# Designing an antibody Fv against an EFTu-like domain

The target is a translation elongation factor EFTu-like domain-containing protein, or possibly one domain of it: MVEEKIGIVEHFFTNVSVAAIKITDGELKVGDTVHFVGATTDFKQKIDSMEINRVPVQSVKPGDDVGIKVKERVREHDVVYKVPEE

The starting binder is an antibody Fv with a heavy chain (HC) and a light chain (LC): VH: EVQLLESGGGVVQPGGSLRLSCAASGFTLSSYAMNWVRQAPGRGLEWVSAIFGGGGTTYYADSVKGRFTISRDNSKNTLYLQMNSLRAEDTAVYYCAKGESNSGGFFGINEENYWGQGTLVTVSS VL: DIVMTQSPLSLPVTPGEPASISCRSSQSLYNPFYGNLLDWYLQKPGQSPQLLIYLAEFRASGVPDRFSGSGSGTDFTLKISRVEAEDVGVYYCMQSLQLPPTFGQGTRLEIK

Modelled complex:
């Protein structure tokens, strides 16, 4: 199955391990798995929670700027892919 | 290097209007929440308004809602505050402050928090 | 609106001695995503406010080690382990959990 690009990392808040992600394509929901890919970044993670402007959300769509806690550091311009369900 | 420079303050009669400007450099203003915060002489700080990055959603303190309009000009990388129907209680130094990306909110998530030098607005007859 | 209450409002200090400022909020500032959304600012005479502490406990860039923040929920403390002349000014706590962001009344620190 082909992974779909859904967004780009805009910022990483180091002290709280939160990635700010601009959603550019598709849709992302709590429970989906994403793949962060960049020059120094390559890992997958299930999404347990998402916030927009400090309000919890269950799904996001193109145009949204979402905060997601990440288990590893990400960097600006890293690409976010949605991993298809098996 | 991030810099913020406010201008447009001055003396105005009650009921008058002023437009404040905040020229930003060192970052793309439209990617971040931007804030106006004011301080009346000898008093504390009061948040006035914010415009969020991306879509540009605006928010206002109740004390200014309907009278003040926050806006930005992306081609000039400049934030504005249009102040109408000014009152004596609007007398203050007005600061612009850089916030966070939309997912981070207005302030306070990382060590980068930038304020301008302020511009004085005096409303008196 | 979340009310922020500082004490003391006036704090005369002998240089070299410690100082402590309390900030209390009318409701918890804890966000499970970000932690405690409480900042401390210093406004030196004639200057704009500058960030000292963010997320209740982290020092902003360039802030000396003598400044520390602590607390959680509704009770927060800023400590200066050894006050210097350059620390004179008004200290504000601020919550950024919800709109409108709100500030404490300020604590004026002066050298006596």
């Amino acid at each position: 199955m082909v992974e779909e690009k859904i967004g780009i990392v805009e910022h990483f808040f180091t002290n709280v391990s939160v990635a700010a992600i601009k959603i550019t394509d598709g849709e992302l929901k709590v429970g989906d798995t994403v793949h962060f890919v960049g020059a120094t970044t390559d890992f997958k993670q299930k999404i347990d929670s998402m916030e927009i402007n400090r309000v919890p959300v269950q799904s996001v769509k193109p145009g949204d700027d979402v905060g997601i806690k990440v288990k590893e550091r990400v960097r600006e311009h890293d690409v976010v892919y949605k991993v298809p369900e098996e | 290097e991030v810099q913020l420079l406010e201008s447009g303050g001055g003396v105005v009669q009650p009921g008058g209007s002023l437009r404040l400007s905040c020229a930003a450099s060192g970052f793309t203003l439209s990617s971040y929440a931007m804030n106006w915060v004011r301080q009346a002489p000898g008093r504390g700080l009061e948040w006035v308004s914010a415009i969020f990055g991306g879509g540009g959603t605006t928010y206002y303190a109740d004390s200014v809602k309907g009278r003040f309009t926050i806006s930005r000009d992306n081609s000039k990388n400049t934030l504005y505050l249009q102040m109408n129907s000014l009152r004596a209680e609007d007398t203050a130094v007005y600061y612009c402050a850089k916030g966070e990306s939309n997912s981070g909110g207005f302030f306070g998530i990382n060590e980068e928090n930038y304020w301008g030098q302020g511009t004085l607005v005096t409303v008196s007859s | 609106d979340i009310v922020m209450t500082q004490s003391p409002l006036s704090l005369p200090v002998t240089p070299g001695e410690p100082a402590s400022i309390s900030c209390r909020s009318s409701q918890s500032l804890y966000n499970p995503f970000y932690g405690n959304l409480l900042d401390w600012y210093l406004q030196k005479p004639g200057q704009s406010p500058q960030l000292l502490i963010y997320l209740a406990e982290f020092r902003a860039s360039g802030v000396p080690d003598r400044f520390s923040g602590s607390g959680s929920g509704t009770d927060f403390t800023l400590k200066i382990s050894r006050v210097e002349a350059e620390d004179v000014g008004v200290y504000y706590c601020m919550q950024s959990l919800q709109l409108p962001p709100t500030f404490g009344q300020g604590t004026r620190l002066e050298i006596k």

Numbering runs sequentially along each chain. Binder residues carry HC or LC, and unprefixed residues belong to the target.

The site includes strand residues His11, Phe13, Val18, Ala20 and Asp65 through Lys69, along with loop residues such as Asn15, Val16, Glu51, Asn53 and Arg54. At the start, CDR-H3 meets Phe13, Ala20, Asp65 and Val66, while CDR-L1 lies across Val18 and its neighbours. Both chains hydrogen-bond to Arg54.

Every structure here, and every gain or loss in binding, is computed rather than measured. Each design is built on the current lead and compared with it, beginning with the starting Fv.

## Design 1

Q: LC Phe58, in CDR-L2, rests against Asn15. What does LC F58H do?

A: Predicted affinity decreases. The variant has no reliable modelled pose, so its contacts are unknown. The smaller, more polar histidine ring may cover Asn15 less well.

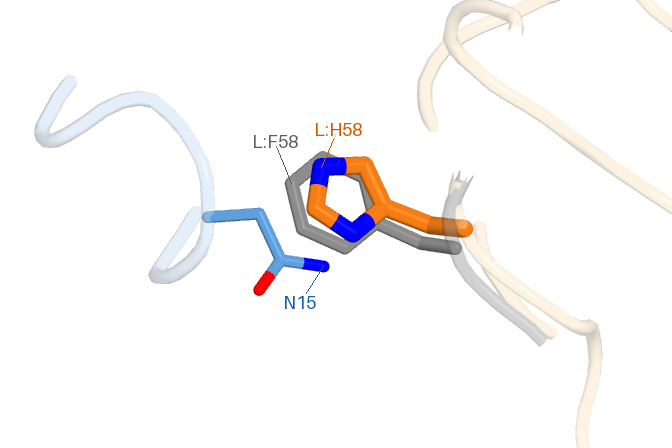
LC F58H is shown beside Asn15, with the old side chain in gray, the new one in orange and target residues in blue. Here and below, any dashes link polar atoms that lie close in one sampled model; the text counts only contacts that most of the models share.

## Design 2

Q: LC Leu37, in CDR-L1, packs against Arg54. How does LC L37W fare?

A: It lowers predicted affinity, and again the complex cannot be modelled with confidence. Tryptophan can stack on arginine, but it may be too bulky for this space.

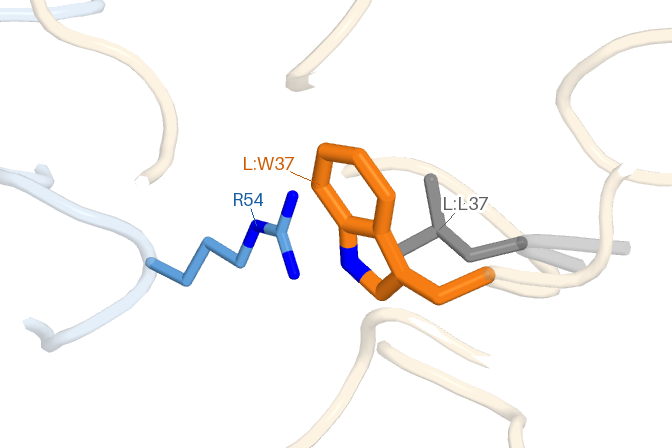
LC L37W is shown with Arg54.

## Design 3

Q: HC Ser103, in CDR-H3, touches Ala20, Asp65 and Val66. What follows from HC S103A?

A: Predicted affinity increases, making this the current lead. Alanine stays against Ala20 and Val66 while losing the Asp65 contact. Burying a hydroxyl without a partner is costly, so a plain methyl group probably suits this largely nonpolar spot better.

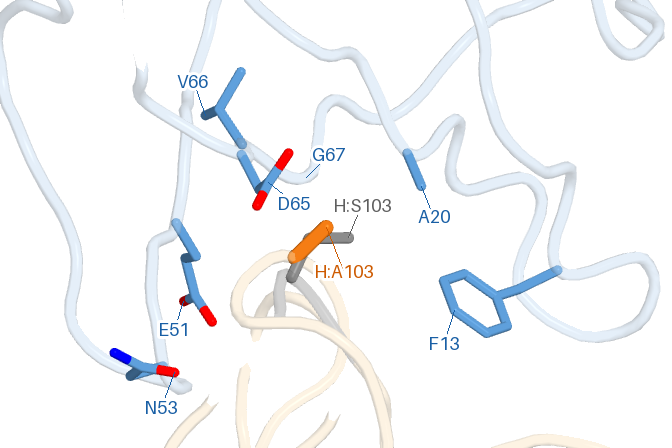
HC S103A is shown among target residues including Ala20, Asp65 and Val66.

## Design 4

Q: HC Phe106, also in CDR-H3, only grazes Arg54. What happens with HC F106L?

A: The result is a decrease in predicted affinity. Leucine grazes Arg54 just as phenylalanine did, so the contacts offer no explanation.

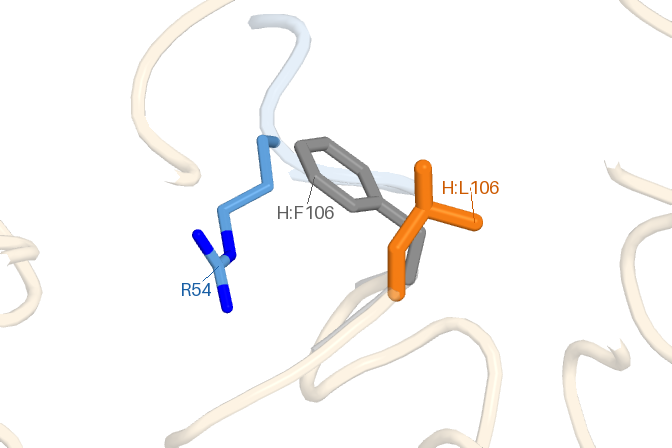
HC F106L is shown near Arg54.

## Design 5

Q: In CDR-H3, HC Ser101 has no consistent target contact, HC Phe106 grazes Arg54, and HC Asn110 lies against Phe13. What about HC S101V + F106L + N110E?

A: Together they decrease predicted affinity. HC Val101 reaches Phe13, HC Leu106 remains peripheral, and HC Glu110 hydrogen-bonds to His11 while packing against His11 and Phe13. However, HC Asn102 loses a backbone-to-backbone hydrogen bond with Asn53 and touches Asp65 instead. A shifted loop may outweigh the added contacts, though no single substitution can be blamed.

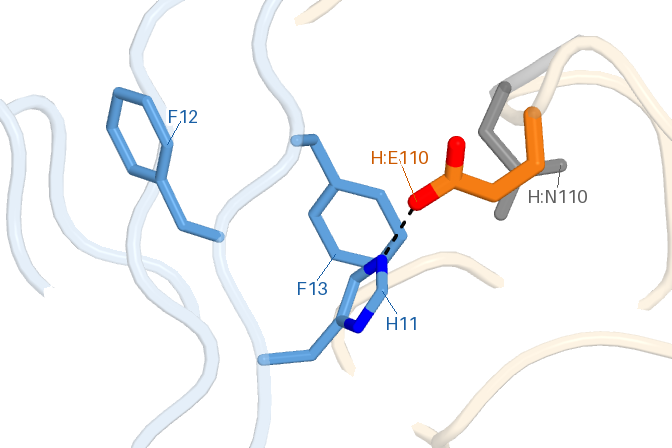
HC N110E is shown with His11, Phe12 and Phe13.

## Design 6

Q: LC Phe33, in CDR-L1, contacts Val18, Ser49 through Glu51, and Gly67 through Lys69, with a backbone hydrogen bond to Lys69. HC Phe106 and HC Asn110 still sit by Arg54 and Phe13, respectively. How does HC F106L + HC N110E + LC F33L compare?

A: Predicted affinity increases, and all three substitutions enter the current lead. HC Glu110 again bonds to His11, and HC Leu106 still only brushes Arg54. LC Leu33 gives up Ser49 and Met50 but retains the other contacts, including the Lys69 bond. Nearby, LC Asn31 gains a hydrogen bond to Glu51, and LC Tyr34 packs against Val16.

The smaller leucine may let CDR-L1 settle more closely, while glutamate offers histidine a good hydrogen-bond acceptor. The credit belongs to the combination.

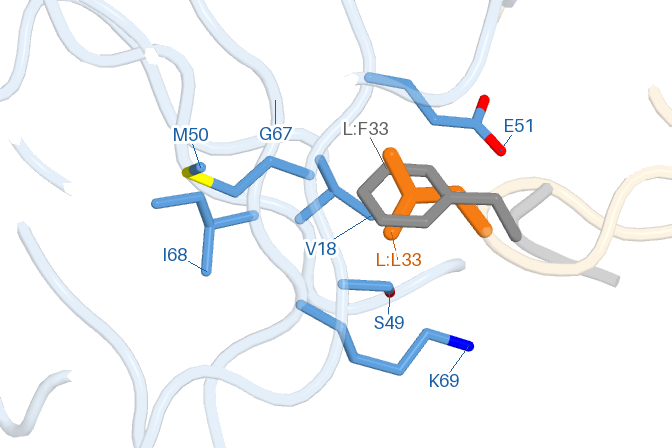
LC F33L is shown among target residues including Val18, Glu51, Gly67 and Lys69.

## Design 7

Q: HC Asn102, in CDR-H3, packs against Asn53, and their backbones share a hydrogen bond. What is the effect of HC N102P?

A: A drop in predicted affinity. The backbone bond survives, but proline packs against Asp65 instead of Asn53, and LC Tyr34 loses Val16. Its rigid ring may nudge the loop into a poorer fit.

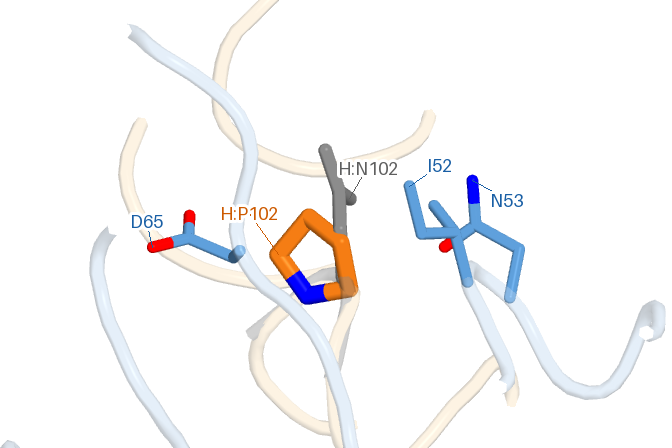
HC N102P is shown with Ile52, Asn53 and Asp65.

## Design 8

Q: In CDR-H3, HC Ser101 lightly touches Ala20 and HC Gly108 lightly touches Arg54. LC Leu33 covers the patch around Val18 and Gly67. What comes of HC S101Y + HC G108Y + LC L33A?

A: Predicted affinity decreases sharply, and no trustworthy pose emerges. The tyrosines might crowd CDR-H3, and alanine might leave a gap over Val18, but these effects cannot be separated.

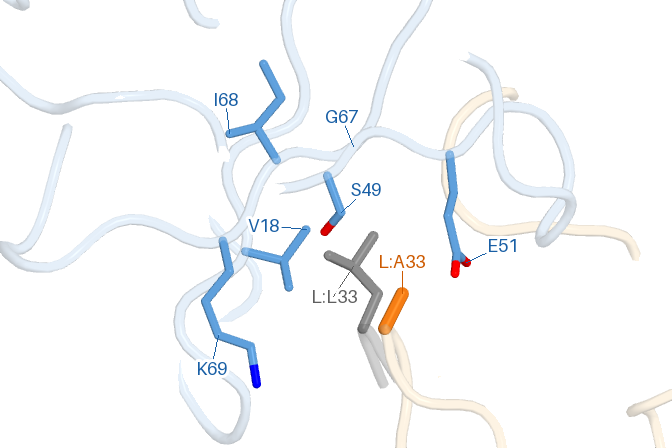
LC L33A, with the variant laid onto the earlier design's pose, is shown near target residues including Val18, Glu51 and Gly67.

## Design 9

Q: LC Ser96, in CDR-L3, hydrogen-bonds to Arg54 through both backbone and side chain. Where does LC S96A lead?

A: To a large decrease in predicted affinity. Only the backbone bond to Arg54 remains. Farther away, HC Asn102 leaves Asn53 and bonds to Asp65, and LC Leu33 loses its bond to Lys69.

This is the same chemical change as in design 3, but here the hydroxyl has a partner. By holding Arg54, it probably helps position the wider interface.

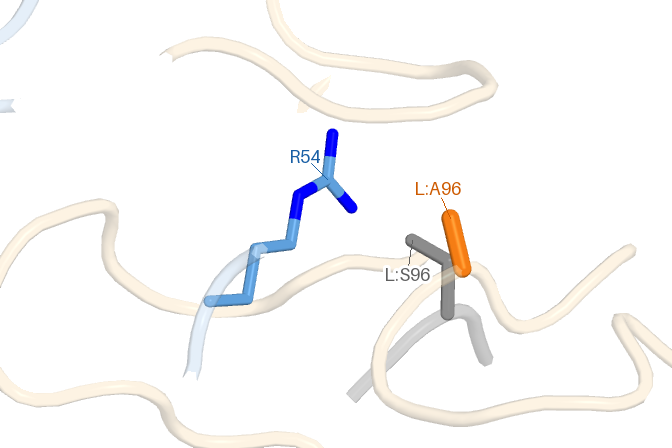
LC S96A is shown with Arg54.

## Design 10

Q: HC Phe107, in CDR-H3, makes a backbone hydrogen bond to Arg54. How does HC F107H turn out?

A: Predicted affinity falls steeply. Histidine loses the bond and hardly meets Arg54, while HC Asn102 parts from Asn53 and HC Ala103 from Val66. The phenyl ring likely supports the loop shape that presents the backbone, so a side chain can matter even when the backbone makes the contact.

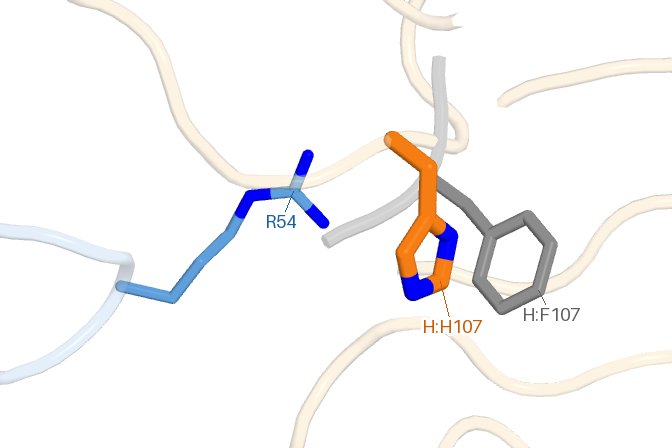
HC F107H is shown with Arg54.

## Design 11

Q: HC Ile109, in CDR-H3, leans on Phe13. What does HC I109P bring?

A: Lower predicted affinity. Proline still meets Phe13, but LC Tyr34 loses Val16. Proline restricts the backbone and removes an amide hydrogen, which may subtly alter how the binder sits.

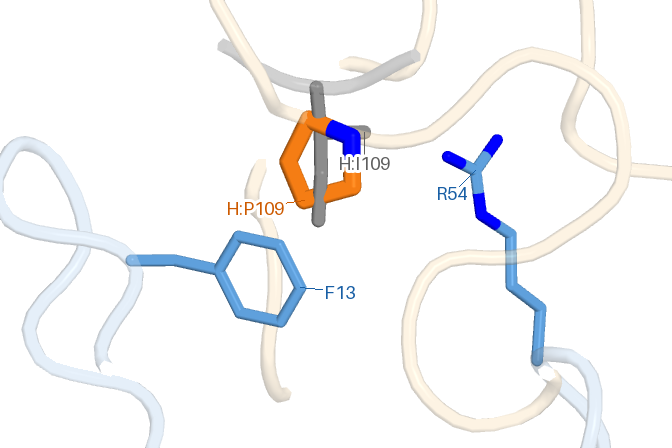
HC I109P is shown with Phe13 and Arg54.

## Design 12

Q: HC Leu106 brushes Arg54, HC Glu110 bonds to His11, and LC Ser96 bonds to Arg54. What happens under HC L106G + HC E110K + LC S96I?

A: Predicted affinity decreases. HC Gly106 stays marginal, and HC Lys110 packs against His11 and Phe13 without the hydrogen bond. LC Ile96 keeps the backbone bond to Arg54 but replaces the hydroxyl's bond with packing. LC Tyr34 moves from Val16 to Phe13, and HC Asn102 picks up Asp65. The lost polar pairings are plausible causes, although neither is isolated here.

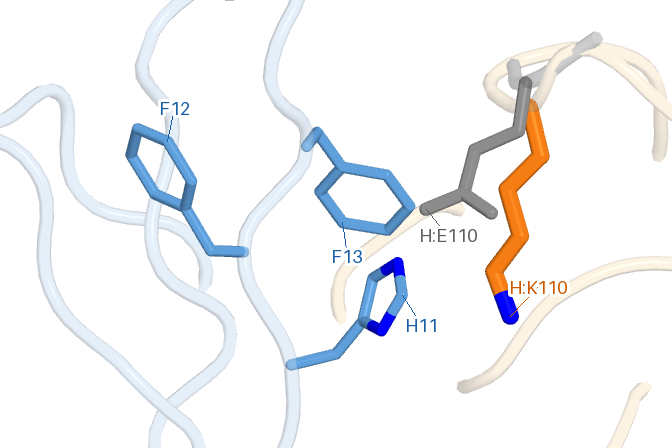
HC E110K is shown with His11, Phe12 and Phe13.

## Design 13

Q: HC Gly105, in CDR-H3, skims Asn53 and Arg54, and HC Glu110 engages His11 and Phe13. LC Pro32, in CDR-L1, skims Glu51 and Lys69. How does HC G105P + HC E110G + LC P32R perform?

A: The decrease in predicted affinity is large. HC Pro105 packs against Arg54, HC Gly110 has no lasting target contact, and LC Arg32 only brushes Ser49, Glu51 and Lys69. HC Asn102 trades Asn53 for Asp65, and HC Phe107 loses its bond to Arg54. This suggests a distorted CDR-H3, without revealing which substitution is responsible.

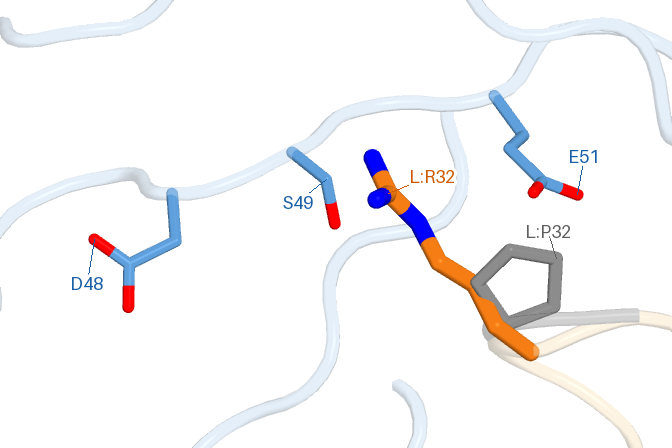
LC P32R is shown with Asp48, Ser49 and Glu51.

## Design 14

Q: LC Pro32 makes only light contact with Glu51 and Lys69. What does LC P32L do?

A: It increases predicted affinity and joins the current lead. Leucine touches Ser49, Glu51 and Lys69 only faintly, which does little to explain the gain. Removing proline's constraint may help CDR-L1 settle.

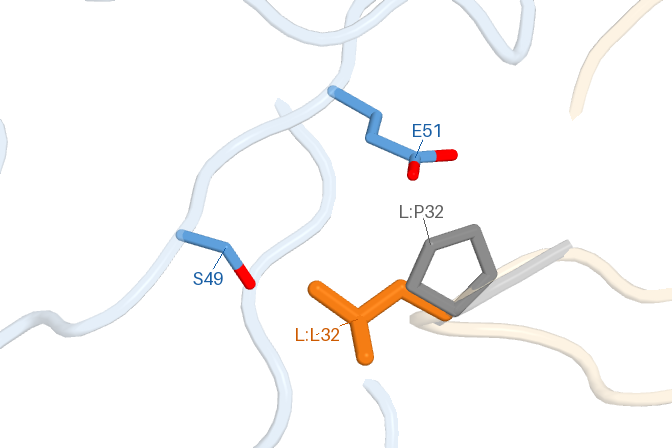
LC P32L is shown with Ser49 and Glu51.

## Design 15

Q: HC Gly104, in CDR-H3, hydrogen-bonds to Arg54 through its backbone. What results from HC G104L?

A: Predicted affinity decreases greatly. Leucine packs against Phe13, but the Arg54 bond disappears. HC Glu100 loses Phe13, LC Tyr34 loses Val16, and HC Asn102 shifts its packing from Asn53 to Asp65. The loop probably needs glycine's small size or backbone freedom here.

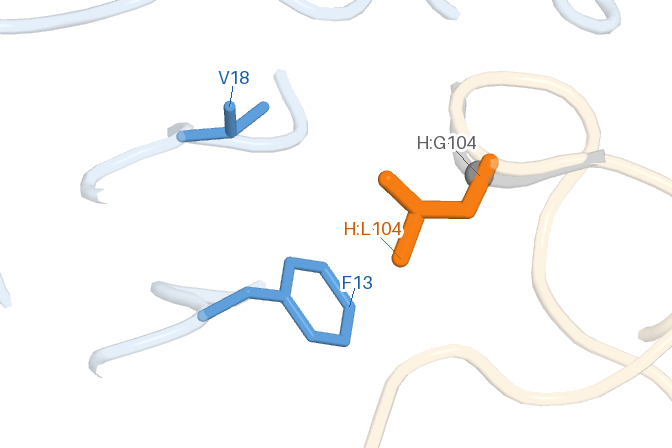
HC G104L is shown with Phe13 and Val18.

## Design 16

Q: HC Ser101 just reaches Ala20. How does HC S101P compare?

A: Predicted affinity goes down. Proline packs against His11 and Phe13, HC Ile109 gains Arg54, and HC Asn102 abandons Asn53 for Asp65. As in design 5, new packing at this position accompanies loss of the Asn53 backbone bond, which may be the more valuable contact.

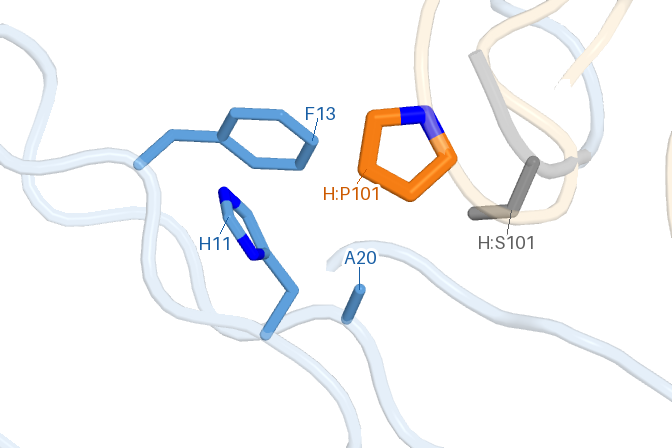
HC S101P is shown with His11, Phe13 and Ala20.

## The best design

Design 14 is the best overall, with a confidently modelled interface and a large increase in predicted affinity over the start. It carries HC S103A + F106L + N110E and LC P32L + F33L.

Its sequence is: VH: EVQLLESGGGVVQPGGSLRLSCAASGFTLSSYAMNWVRQAPGRGLEWVSAIFGGGGTTYYADSVKGRFTISRDNSKNTLYLQMNSLRAEDTAVYYCAKGESNAGGLFGIEEENYWGQGTLVTVSS VL: DIVMTQSPLSLPVTPGEPASISCRSSQSLYNLLYGNLLDWYLQKPGQSPQLLIYLAEFRASGVPDRFSGSGSGTDFTLKISRVEAEDVGVYYCMQSLQLPPTFGQGTRLEIK

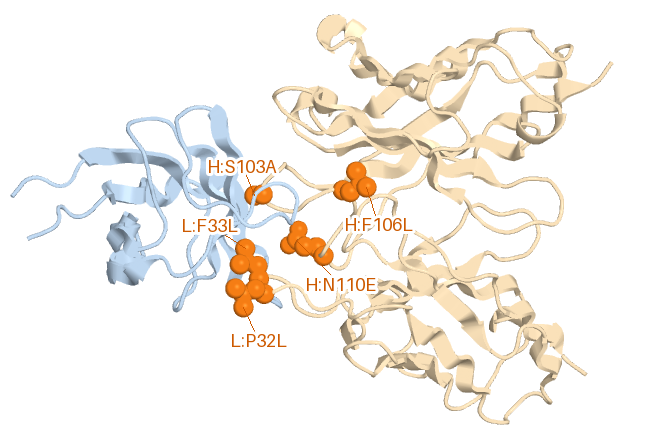
The whole final complex is shown with the target in pale blue, the binder in pale orange and side chains that differ from the start as orange spheres.

## What this target wants

The predictions favor a binder organized around Arg54, with hydrogen bonds from LC Ser96 and the backbones of HC Gly104 and HC Phe107. That calls for a small hydroxyl side chain at LC 96, glycine at HC 104 and phenylalanine at HC 107, with leucine at LC 37 packing alongside. Next door, Asn53 is best served by HC Asn102 and its backbone bond.

On the strands, they favor a small nonpolar side chain at HC 103 against Ala20 and Val66, and isoleucine at HC 109 against Phe13. Glutamate at HC 110 facing His11 and leucine at LC 33 over Val18 are supported only as part of a combination. At the edges, the preference is for leucine over proline at LC 32, and phenylalanine over histidine at LC 58.

The predictions argue against prolines at the tested CDR-H3 positions, added bulk at HC 101, HC 104 or LC 37, and extra packing that costs the hydrogen bonds to Asn53 and Arg54.